User: The target is a YezG family immunity protein from Nocardiopsis.

Target sequence: MEFSEHEKLIEIGRNLASEAPEDWLRIEVDVFMLAEVSTSSVEVFKEDGSREFFDIPFSASMAFRELREGMHTAEYGTWFSAQYSLEKPGRFKVEYDYDNEPPFPYPLDSERYANDYLKFPRALENIPEWLFGKFEECKRRERERIEDSNQEDQ

Starting nanobody, numbered sequentially: QVQLQESGGGLVQPGGSLRLSCAASGSISDLNIIGWYRQDPGKGRELVALILNSGLPLYAGSVKGRFTISRDNAKNTVYLEMSSLKPEDTAVYYCNAVKYSSGKPPSSFWGQGTQVTVSS

Predicted structure:
């Protein structure tokens, strides 16, 4: 089946709405994603003016992953972060970030970024400098492991 | 400003070996990333391997364990040593280099390509 960004964004909205409180007016989702790890937040704004944070529904999380995979191109790679907004009765907006470091709330091993690049590569000129830095760190740790192993075997 | 010239392509049997060279017109120590792409007719370019100015290599899964990328700064040349070649490695191989610049978009340089054909 052929990938459609628009249809996937509609699917995300339906999955969010189906799990939201009946009195929801607006849903704001932040997603940070690599091939092996993702973090998200869902904030629901209600009719009474209150707001509440929820865990992302599994179906919406999977749809974001499929969206990220489907948007990959050899030239530009794919996005690291997405901001998705849904307003009743069904209007949505999305913004993608291809180039800024995703603000994961926990430290990640640099290997995660290298593995993501290998699965979702982009043209070398489109590798941001912070990502280049992650590749440098990954190689330094690999060299250290090899050197420590050789010393132990001696 | 930097010109890249690939060489070393040719026709080989399955299981054979080739060494590709990417010679630069200037110092490669100033280039932050140098890599090899390949392209079949009618398809997009596919990353094969890259090497950072620090010497870190990264490889696509399809070539890991069979290809080795290396650099010789004294000769301003990057090599791709290809072994255990398969028919699916048949492609035009392109060298690409990137240099980061303070406050500016990165500079990107491409070679013209060299043909590798793996066939009985």
């Amino acid at each position: 089946m052929e990938f459609s960004e628009h249809e996937k964004l509609i699917e995300i909205g339906r999955n969010l709405a189906s799990e939201a409180p009946e009195d929801w007016l607006r849903i704001e989702v932040d997603v940070f994603m690599l091939a092996e790890v993702s973090t998200s937040s869902v904030e629901v704004f209600k009719e009474d003016g209150s707001r509440e944070f929820f865990d992302i529904p599994f179906s919406a999380s999977m749809a974001f992953r499929e969206l990220r995979e489907g948007m990959h191109t050899a030239e530009y790679g794919t996005w690291f972060s997405a901001q998705y907004s849904l307003e009743k009765p069904g209007r949505f907006k999305v913004e993608y970030d291809y180039d800024n470091e995703p603000p994961f709330p926990y430290p990640l091993d640099s290997e995660r970024y290298a593995n993501d690049y290998l699965k979702f590569p982009r043209a070398l000129e489109n590798i941001p400098e912070w990502l280049f830095g992650k590749f440098e760190e990954c190689k330094r740790r690999e060299r250290e492991r090899i050197e420590d192993s050789n010393q132990e075997d001696q | 400003q930097v010109q890249l010239q690939e060489s070393g392509g040719g026709l080989v049997q399955p299981g054979g070996s080739l060494r590709l060279s990417c010679a630069a017109s200037g110092s490669i120590s100033d280039l932050n990333i140098i890599g090899w792409y390949r392209q079949d007719p009618g398809k997009g370019r596919e990353l094969v391997a890259l090497i950072l100015n620090s010497g870190l290599p990264l490889y696509a899964g399809s070539v890991k364990g069979r290809f080795t990328i290396s650099r010789d700064n004294a000769k301003n040349t990057v090599y791709l040593e290809m072994s255990s070649l398969k028919p699916e490695d048949t492609a035009v191989y392109y060298c690409n280099a990137v240099k980061y610049s303070s406050g500016k978009p990165p500079s990107s340089f491409w070679g013209q390509g060299t043909q590798v054909t793996v066939s009985s």

Expert: Every structure and binding outcome discussed here is computed rather than measured.

User: The first variant pairs L56→Q with Y59→M in the binder's CDR2. L56 rests against the target's F135 and K139, while Y59 grazes its L118. In what direction, if any, would the pair move predicted binding?

Expert: Upward, so this becomes the baseline. Q56 keeps K139 but loses F135, and M59 still only grazes L118. These contacts do not explain the gain, and neither replacement can be credited alone.

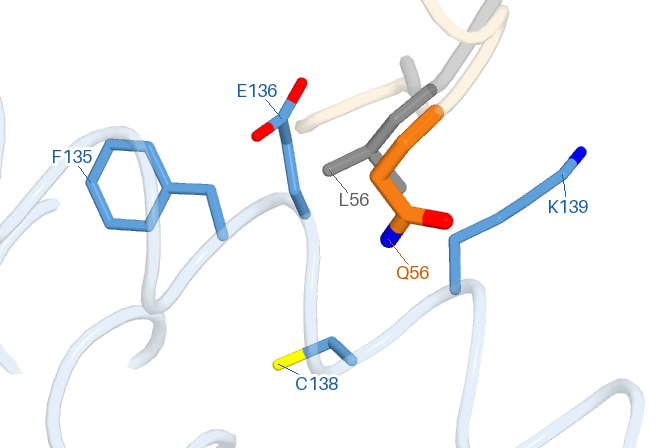
L56→Q near target F135 and K139, with the old side chain gray, the new one orange and target residues blue. Here and below, any dashes link polar atoms that lie close in one sampled model; a bond that most other predictions lack is treated as absent in the text.

User: L50 in CDR2 touches target Y117 and L124. Characterise the predicted effect of L50→Y on binding.

Expert: Very unfavourable, and the baseline stays. No reliable bound arrangement emerges. Tyrosine is longer, more rigid and more polar than leucine, so it probably fits this hydrophobic spot poorly.

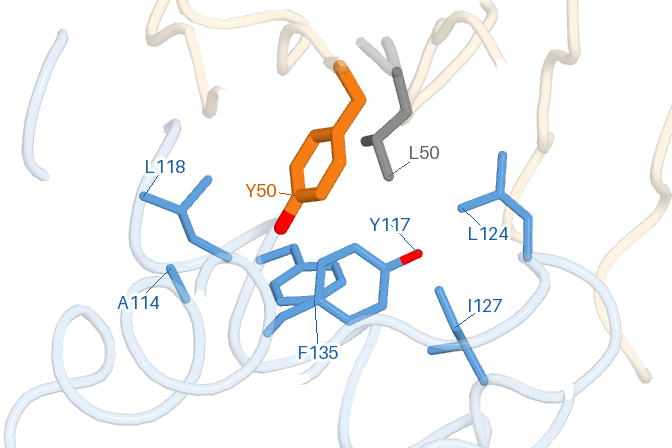
L50→Y among target Y117, L118, L124 and F135.

User: P57 in CDR2 has no lasting target contact. Y100 in CDR3 hydrogen-bonds to the backbone of target I127 and lies against E129 and F132. Weaker or stronger in prediction: the binder with P57→T and Y100→F?

Expert: Much weaker, so neither is kept. The binder cannot be placed with confidence. Removing proline frees the backbone, and phenylalanine lacks the hydroxyl for that hydrogen bond, but this variant cannot separate the two effects.

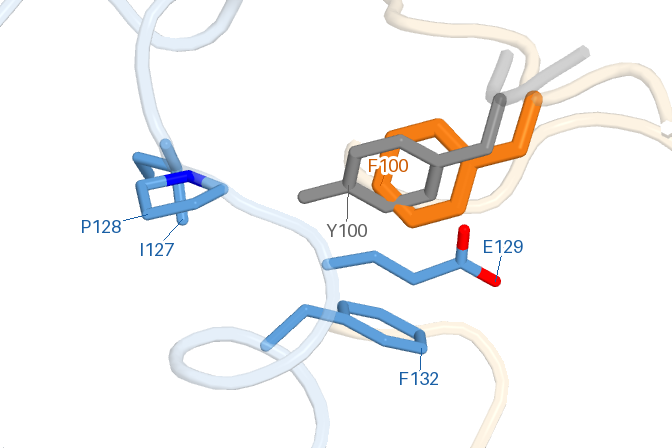
Y100→F overlaid on the baseline pose, beside target I127, E129 and F132.

User: I34 and G35 in CDR1 both just brush target L124. Which way, if any, would I34→W with G35→I move modelled binding?

Expert: Sharply downward, leaving the baseline unchanged. No convincing complex is predicted. Both replacements add bulk, which could disturb the nanobody's fold or crowd L124.

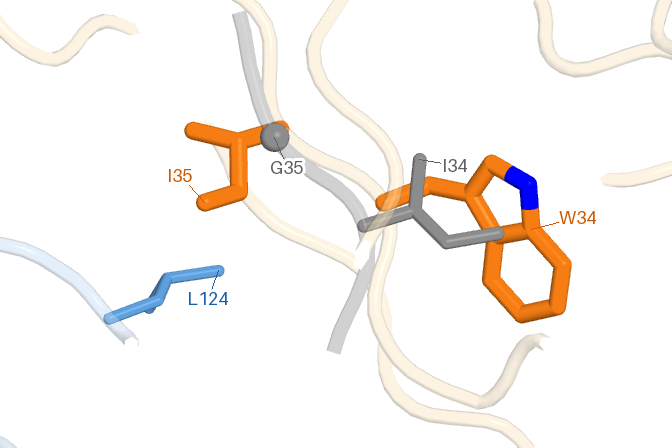
I34→W and G35→I beside target L124.

User: I33 in CDR1 contacts target L124, I127 and F132, and L52 in CDR2 contacts target F132, F135 and E136. Characterise the expected effect of I33→V with L52→I.

Expert: Unfavourable: predicted binding suffers greatly, and the pair is dropped. The binder's position becomes uncertain. Both changes look conservative, but valine is shorter and isoleucine branches closer to the backbone than leucine. This hydrophobic patch may demand a precise shape at one or both positions.

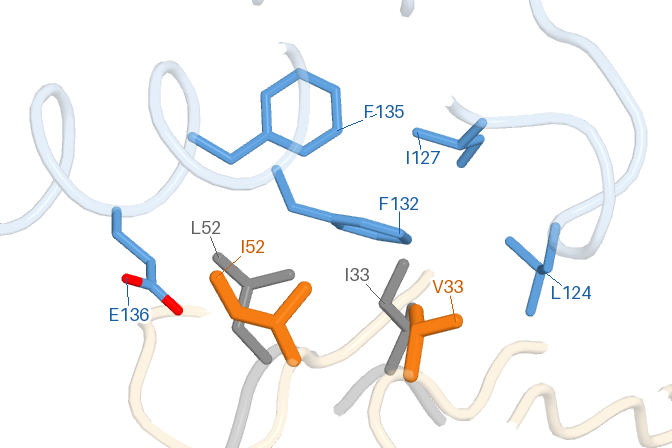
I33→V and L52→I with target L124, I127, F132 and F135.

User: In the baseline, S54 in CDR2 lightly touches target E136 and K139, while V98 in CDR3 sits against target L124 and E125. Is the binder with S54→N and V98→A predicted to be weaker or stronger?

Expert: Far weaker, so the baseline holds. N54 only grazes target R143, A98 keeps L124 but loses E125, and binder I33 loses target I127. Hydrogen bonds appear from binder Y37 to target Y117, from the binder's P57 backbone to target K139, and from binder Y100 to the target's L124 backbone. They may reflect a shifted fit that fails to repay the lost packing, though either replacement could be responsible.

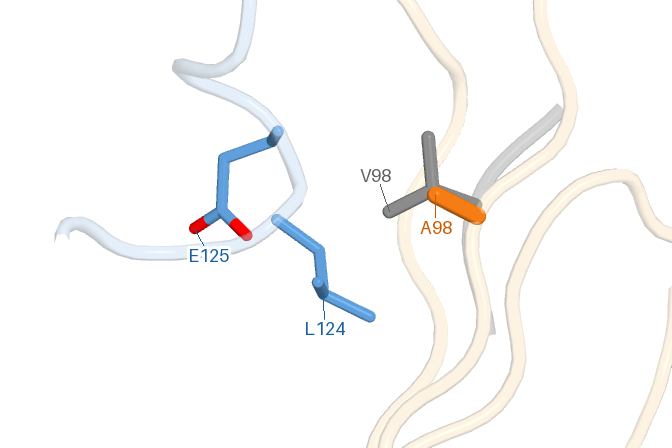
V98→A next to target L124 and E125.

User: S108 in CDR3 lies against target E125 and hydrogen-bonds to it. In what direction, if any, would S108→H move computed binding?

Expert: Steeply downward, and serine stays. The prediction gives no dependable pose. Histidine can also donate a hydrogen bond, but its ring may be too large to meet the glutamate where serine's small hydroxyl does.

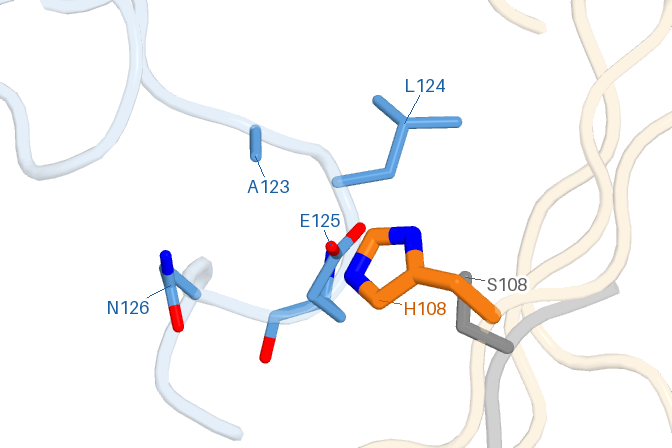
S108→H overlaid on the baseline pose, near target L124 and E125.

User: Characterise the predicted effect of Y100→E, replacing the tyrosine that meets the target's I127 backbone, E129 and F132.

Expert: Strongly unfavourable, so it is discarded. No clear docking arrangement remains. Glutamate removes the aromatic ring and the hydrogen-bond donor, and its negative charge would likely be repelled by E129.

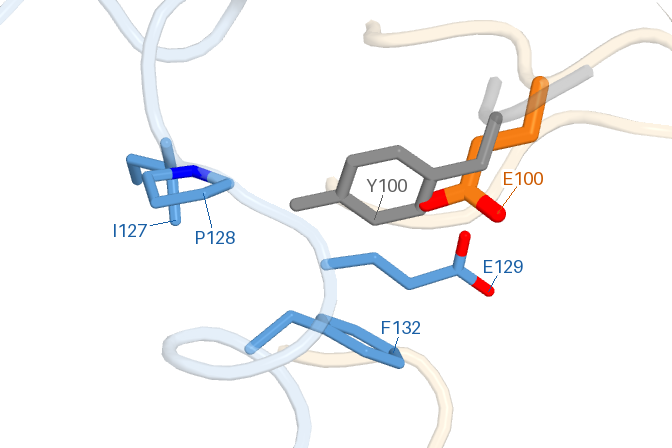
Y100→E overlaid on the baseline pose, with target I127, E129 and F132.

User: Next come S54→Y, where serine skims target E136 and K139, and Y100→F, facing target I127, E129 and F132. Weaker or stronger, as modelled?

Expert: Much weaker, and neither carries forward. There is no trustworthy pose to inspect. Added bulk at 54, the missing hydroxyl at 100, or both could be the cause.

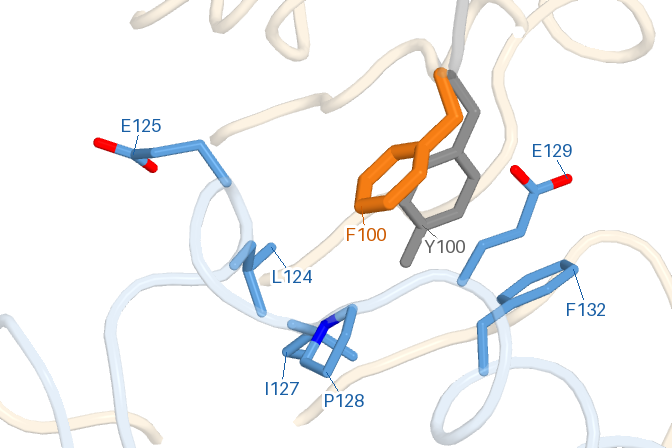
Y100→F in this variant, overlaid on the baseline pose near target I127, E129 and F132.

User: Then take Y100→F alone, with tyrosine again starting out bonded to the target's I127 backbone and touching E129 and F132. Where does predicted binding move, if at all?

Expert: Far downward, so tyrosine remains. F100 still touches E129 and F132, but the hydrogen bond is gone. Since the side chains differ only by a hydroxyl, that bond appears to matter greatly. Its loss could be enough to account for both earlier pairs containing Y100→F, which therefore say little about the partner replacements.

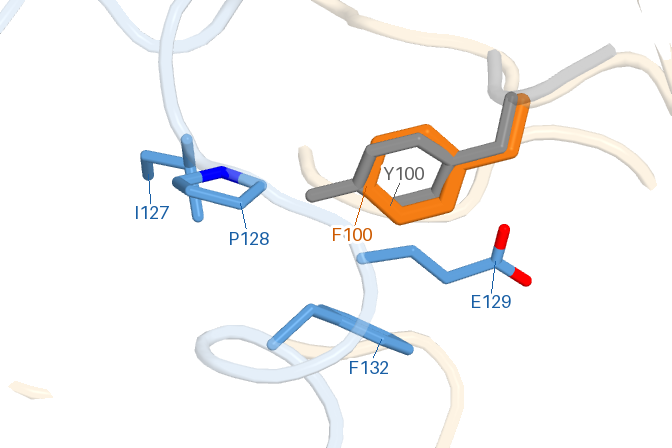
Y100→F beside target I127, P128, E129 and F132.

User: Binder I33 nestles against target L124, I127 and F132, and binder S54 brushes target E136 and K139. Characterise the computed effect of I33→S with S54→G.

Expert: Unfavourable by a wide margin, and the baseline stands. The modelled complex is unreliable. Serine puts a small polar group against a hydrophobic patch, while glycine may loosen CDR2. Their shares of the loss are unknown.

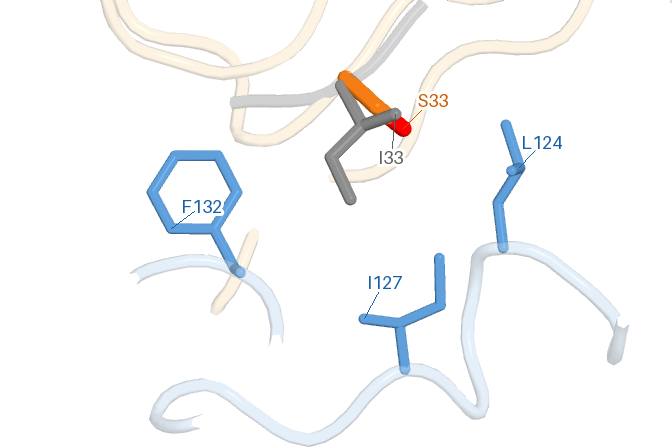
I33→S overlaid on the baseline pose, facing target L124, I127 and F132.

User: The baseline's Q56 leans on target K139. Weaker or stronger in prediction: the binder with Q56→F?

Expert: Stronger, and this is the new baseline. F56 contacts target F135, C138 and K139, and binder L58 gains contact with target L118. The broad ring probably covers the nonpolar surface of this helix, including the lysine's hydrocarbon stem, better than glutamine does.

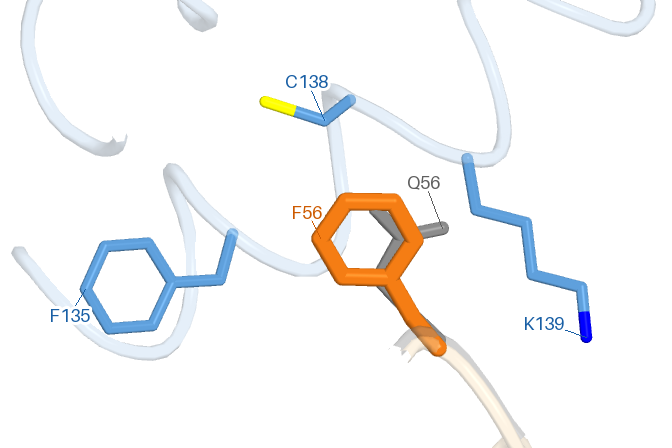
Q56→F with target F135, C138 and K139.

User: With F56 in place, binder Y100 still bonds to the target's I127 backbone and touches E129 and F132. In what direction, if any, would Y100→F move expected binding now?

Expert: Downward, clearly though less severely than before, so Y100 is retained. Again the ring keeps both contacts and the hydrogen bond disappears. Better packing at 56 may cushion the loss without cancelling it.

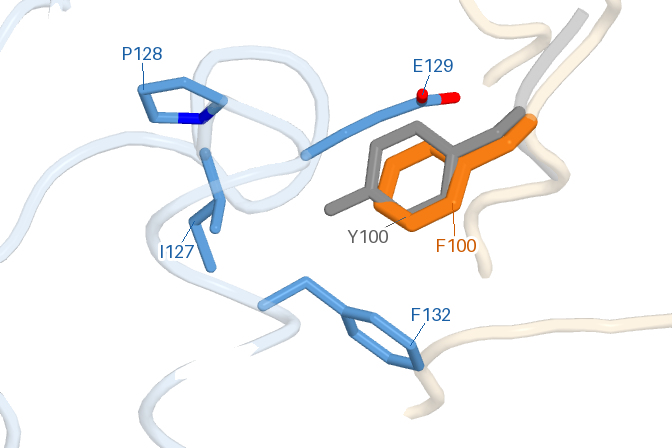
Y100→F in the F56 binder, near target I127, E129 and F132.

User: N32 in CDR1 rests on target F132. Characterise the predicted effect of N32→Y.

Expert: Highly unfavourable, and it is set aside. The binder has no well-defined placement. Although aromatic rings often pair well, there may be too little room for tyrosine beside F132.

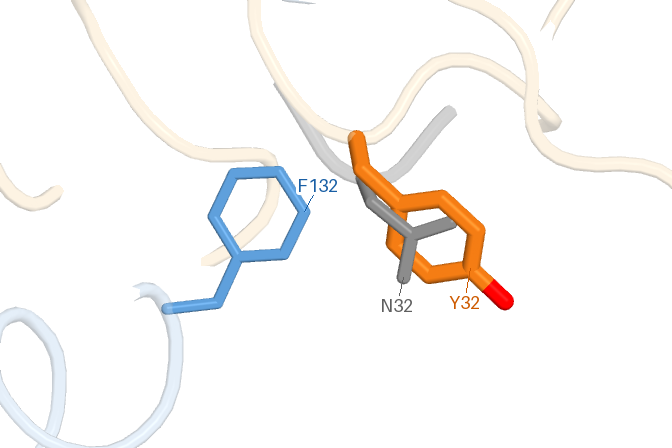
N32→Y beside target F132.

User: Binder G35 makes only glancing contact with target L124. Is modelled binding weaker or stronger with G35→T?

Expert: Far weaker, so glycine stays. No credible pose results. Threonine, like the isoleucine tried earlier, adds a branched side chain where glycine has none, possibly filling space that L124 needs.

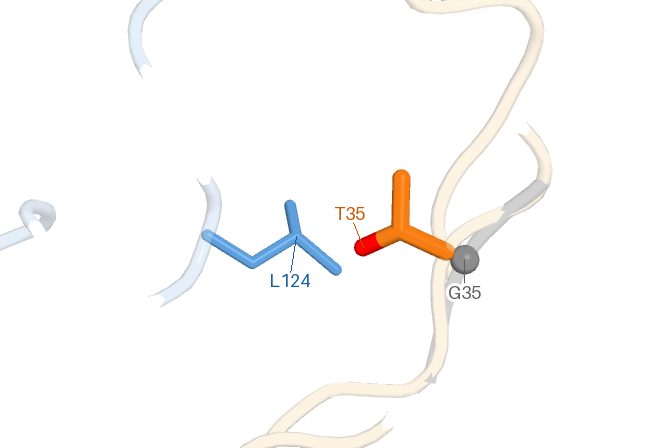
G35→T overlaid on the baseline pose, next to target L124.

User: Binder P57 has no persistent contact with the target. Which way, if any, would P57→T alone move predicted binding?

Expert: Upward, and T57 joins the baseline. It has no stable target contact either, but the backbone of binder S54 gains a hydrogen bond to target R143. The benefit is probably indirect, with CDR2 settling differently once proline's constraint is lifted. The earlier pairing with Y100→F may have masked this, although that baseline also differs at 56.

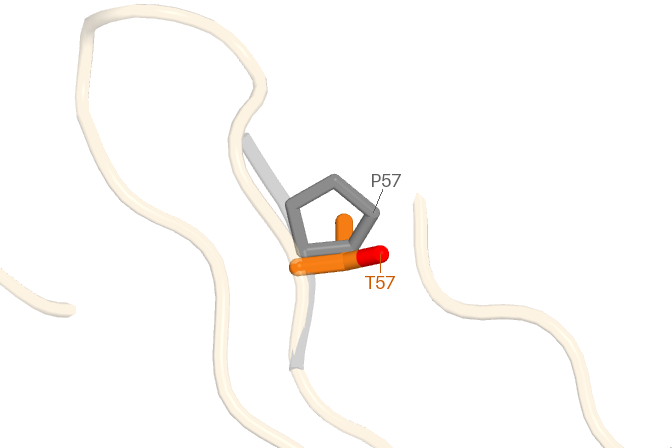
P57→T, with no target residue close enough to be drawn.

User: Back at binder N32, which touches target F132, characterise the expected effect of N32→I.

Expert: Unfavourable: predicted binding suffers heavily, and asparagine is kept. I32 still reaches F132, but binder Y100 loses its own contact with that ring. The branched side chain may disturb how the two loops share F132.

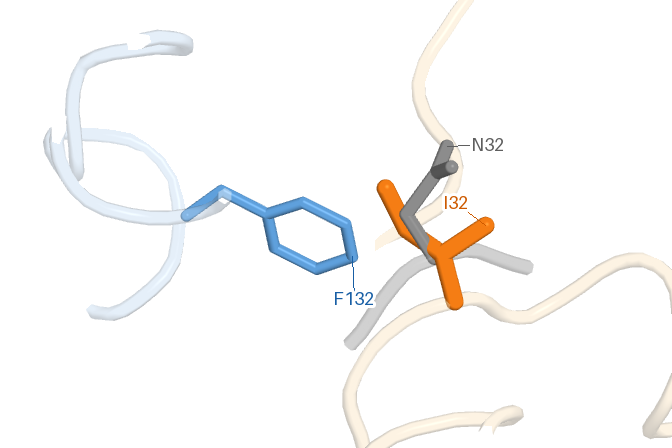
N32→I next to target F132.

User: Which design comes out best overall?

Expert: The one carrying L56→F, P57→T and Y59→M relative to the start. It is predicted to bind far better than the starting nanobody, with a confidently modelled interface.

Final sequence: QVQLQESGGGLVQPGGSLRLSCAASGSISDLNIIGWYRQDPGKGRELVALILNSGFTLMAGSVKGRFTISRDNAKNTVYLEMSSLKPEDTAVYYCNAVKYSSGKPPSSFWGQGTQVTVSS

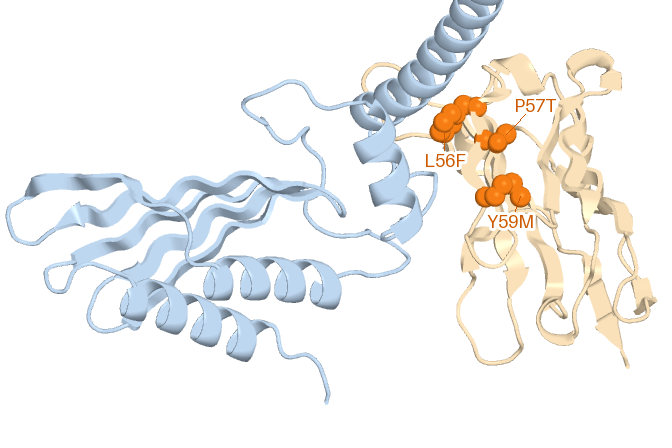
The whole final complex, with the target pale blue, the binder pale orange and side chains that differ from the start as orange spheres.

User: What does this target want from a binder?

Expert: The predictions favour closely fitted hydrophobic side chains over the target's Y117, L124, I127, F132 and F135. The binder supplies I33, L47, L50, L52, L58 and V98, with phenylalanine at 56 extending the cover to target C138 and K139.

They also favour well-placed hydrogen bonds around that patch. The best supported is from binder Y100 to the target's I127 backbone, which calls for tyrosine's hydroxyl. Small serines at 108 and 54 reach target E125 and E136, and framework Y37, never varied, bonds to the target's L124 backbone. Threonine is preferred to proline at 57, apparently through loop shape, while the separate value of M59 is unknown.

The predictions argue against added bulk at binder G35, L50 and S108, tyrosine or isoleucine in place of N32, and phenylalanine or glutamate at 100. Shrinking I33 or V98, reshaping L52, enlarging I34 and replacing S54 also look risky, though that evidence comes only from paired replacements.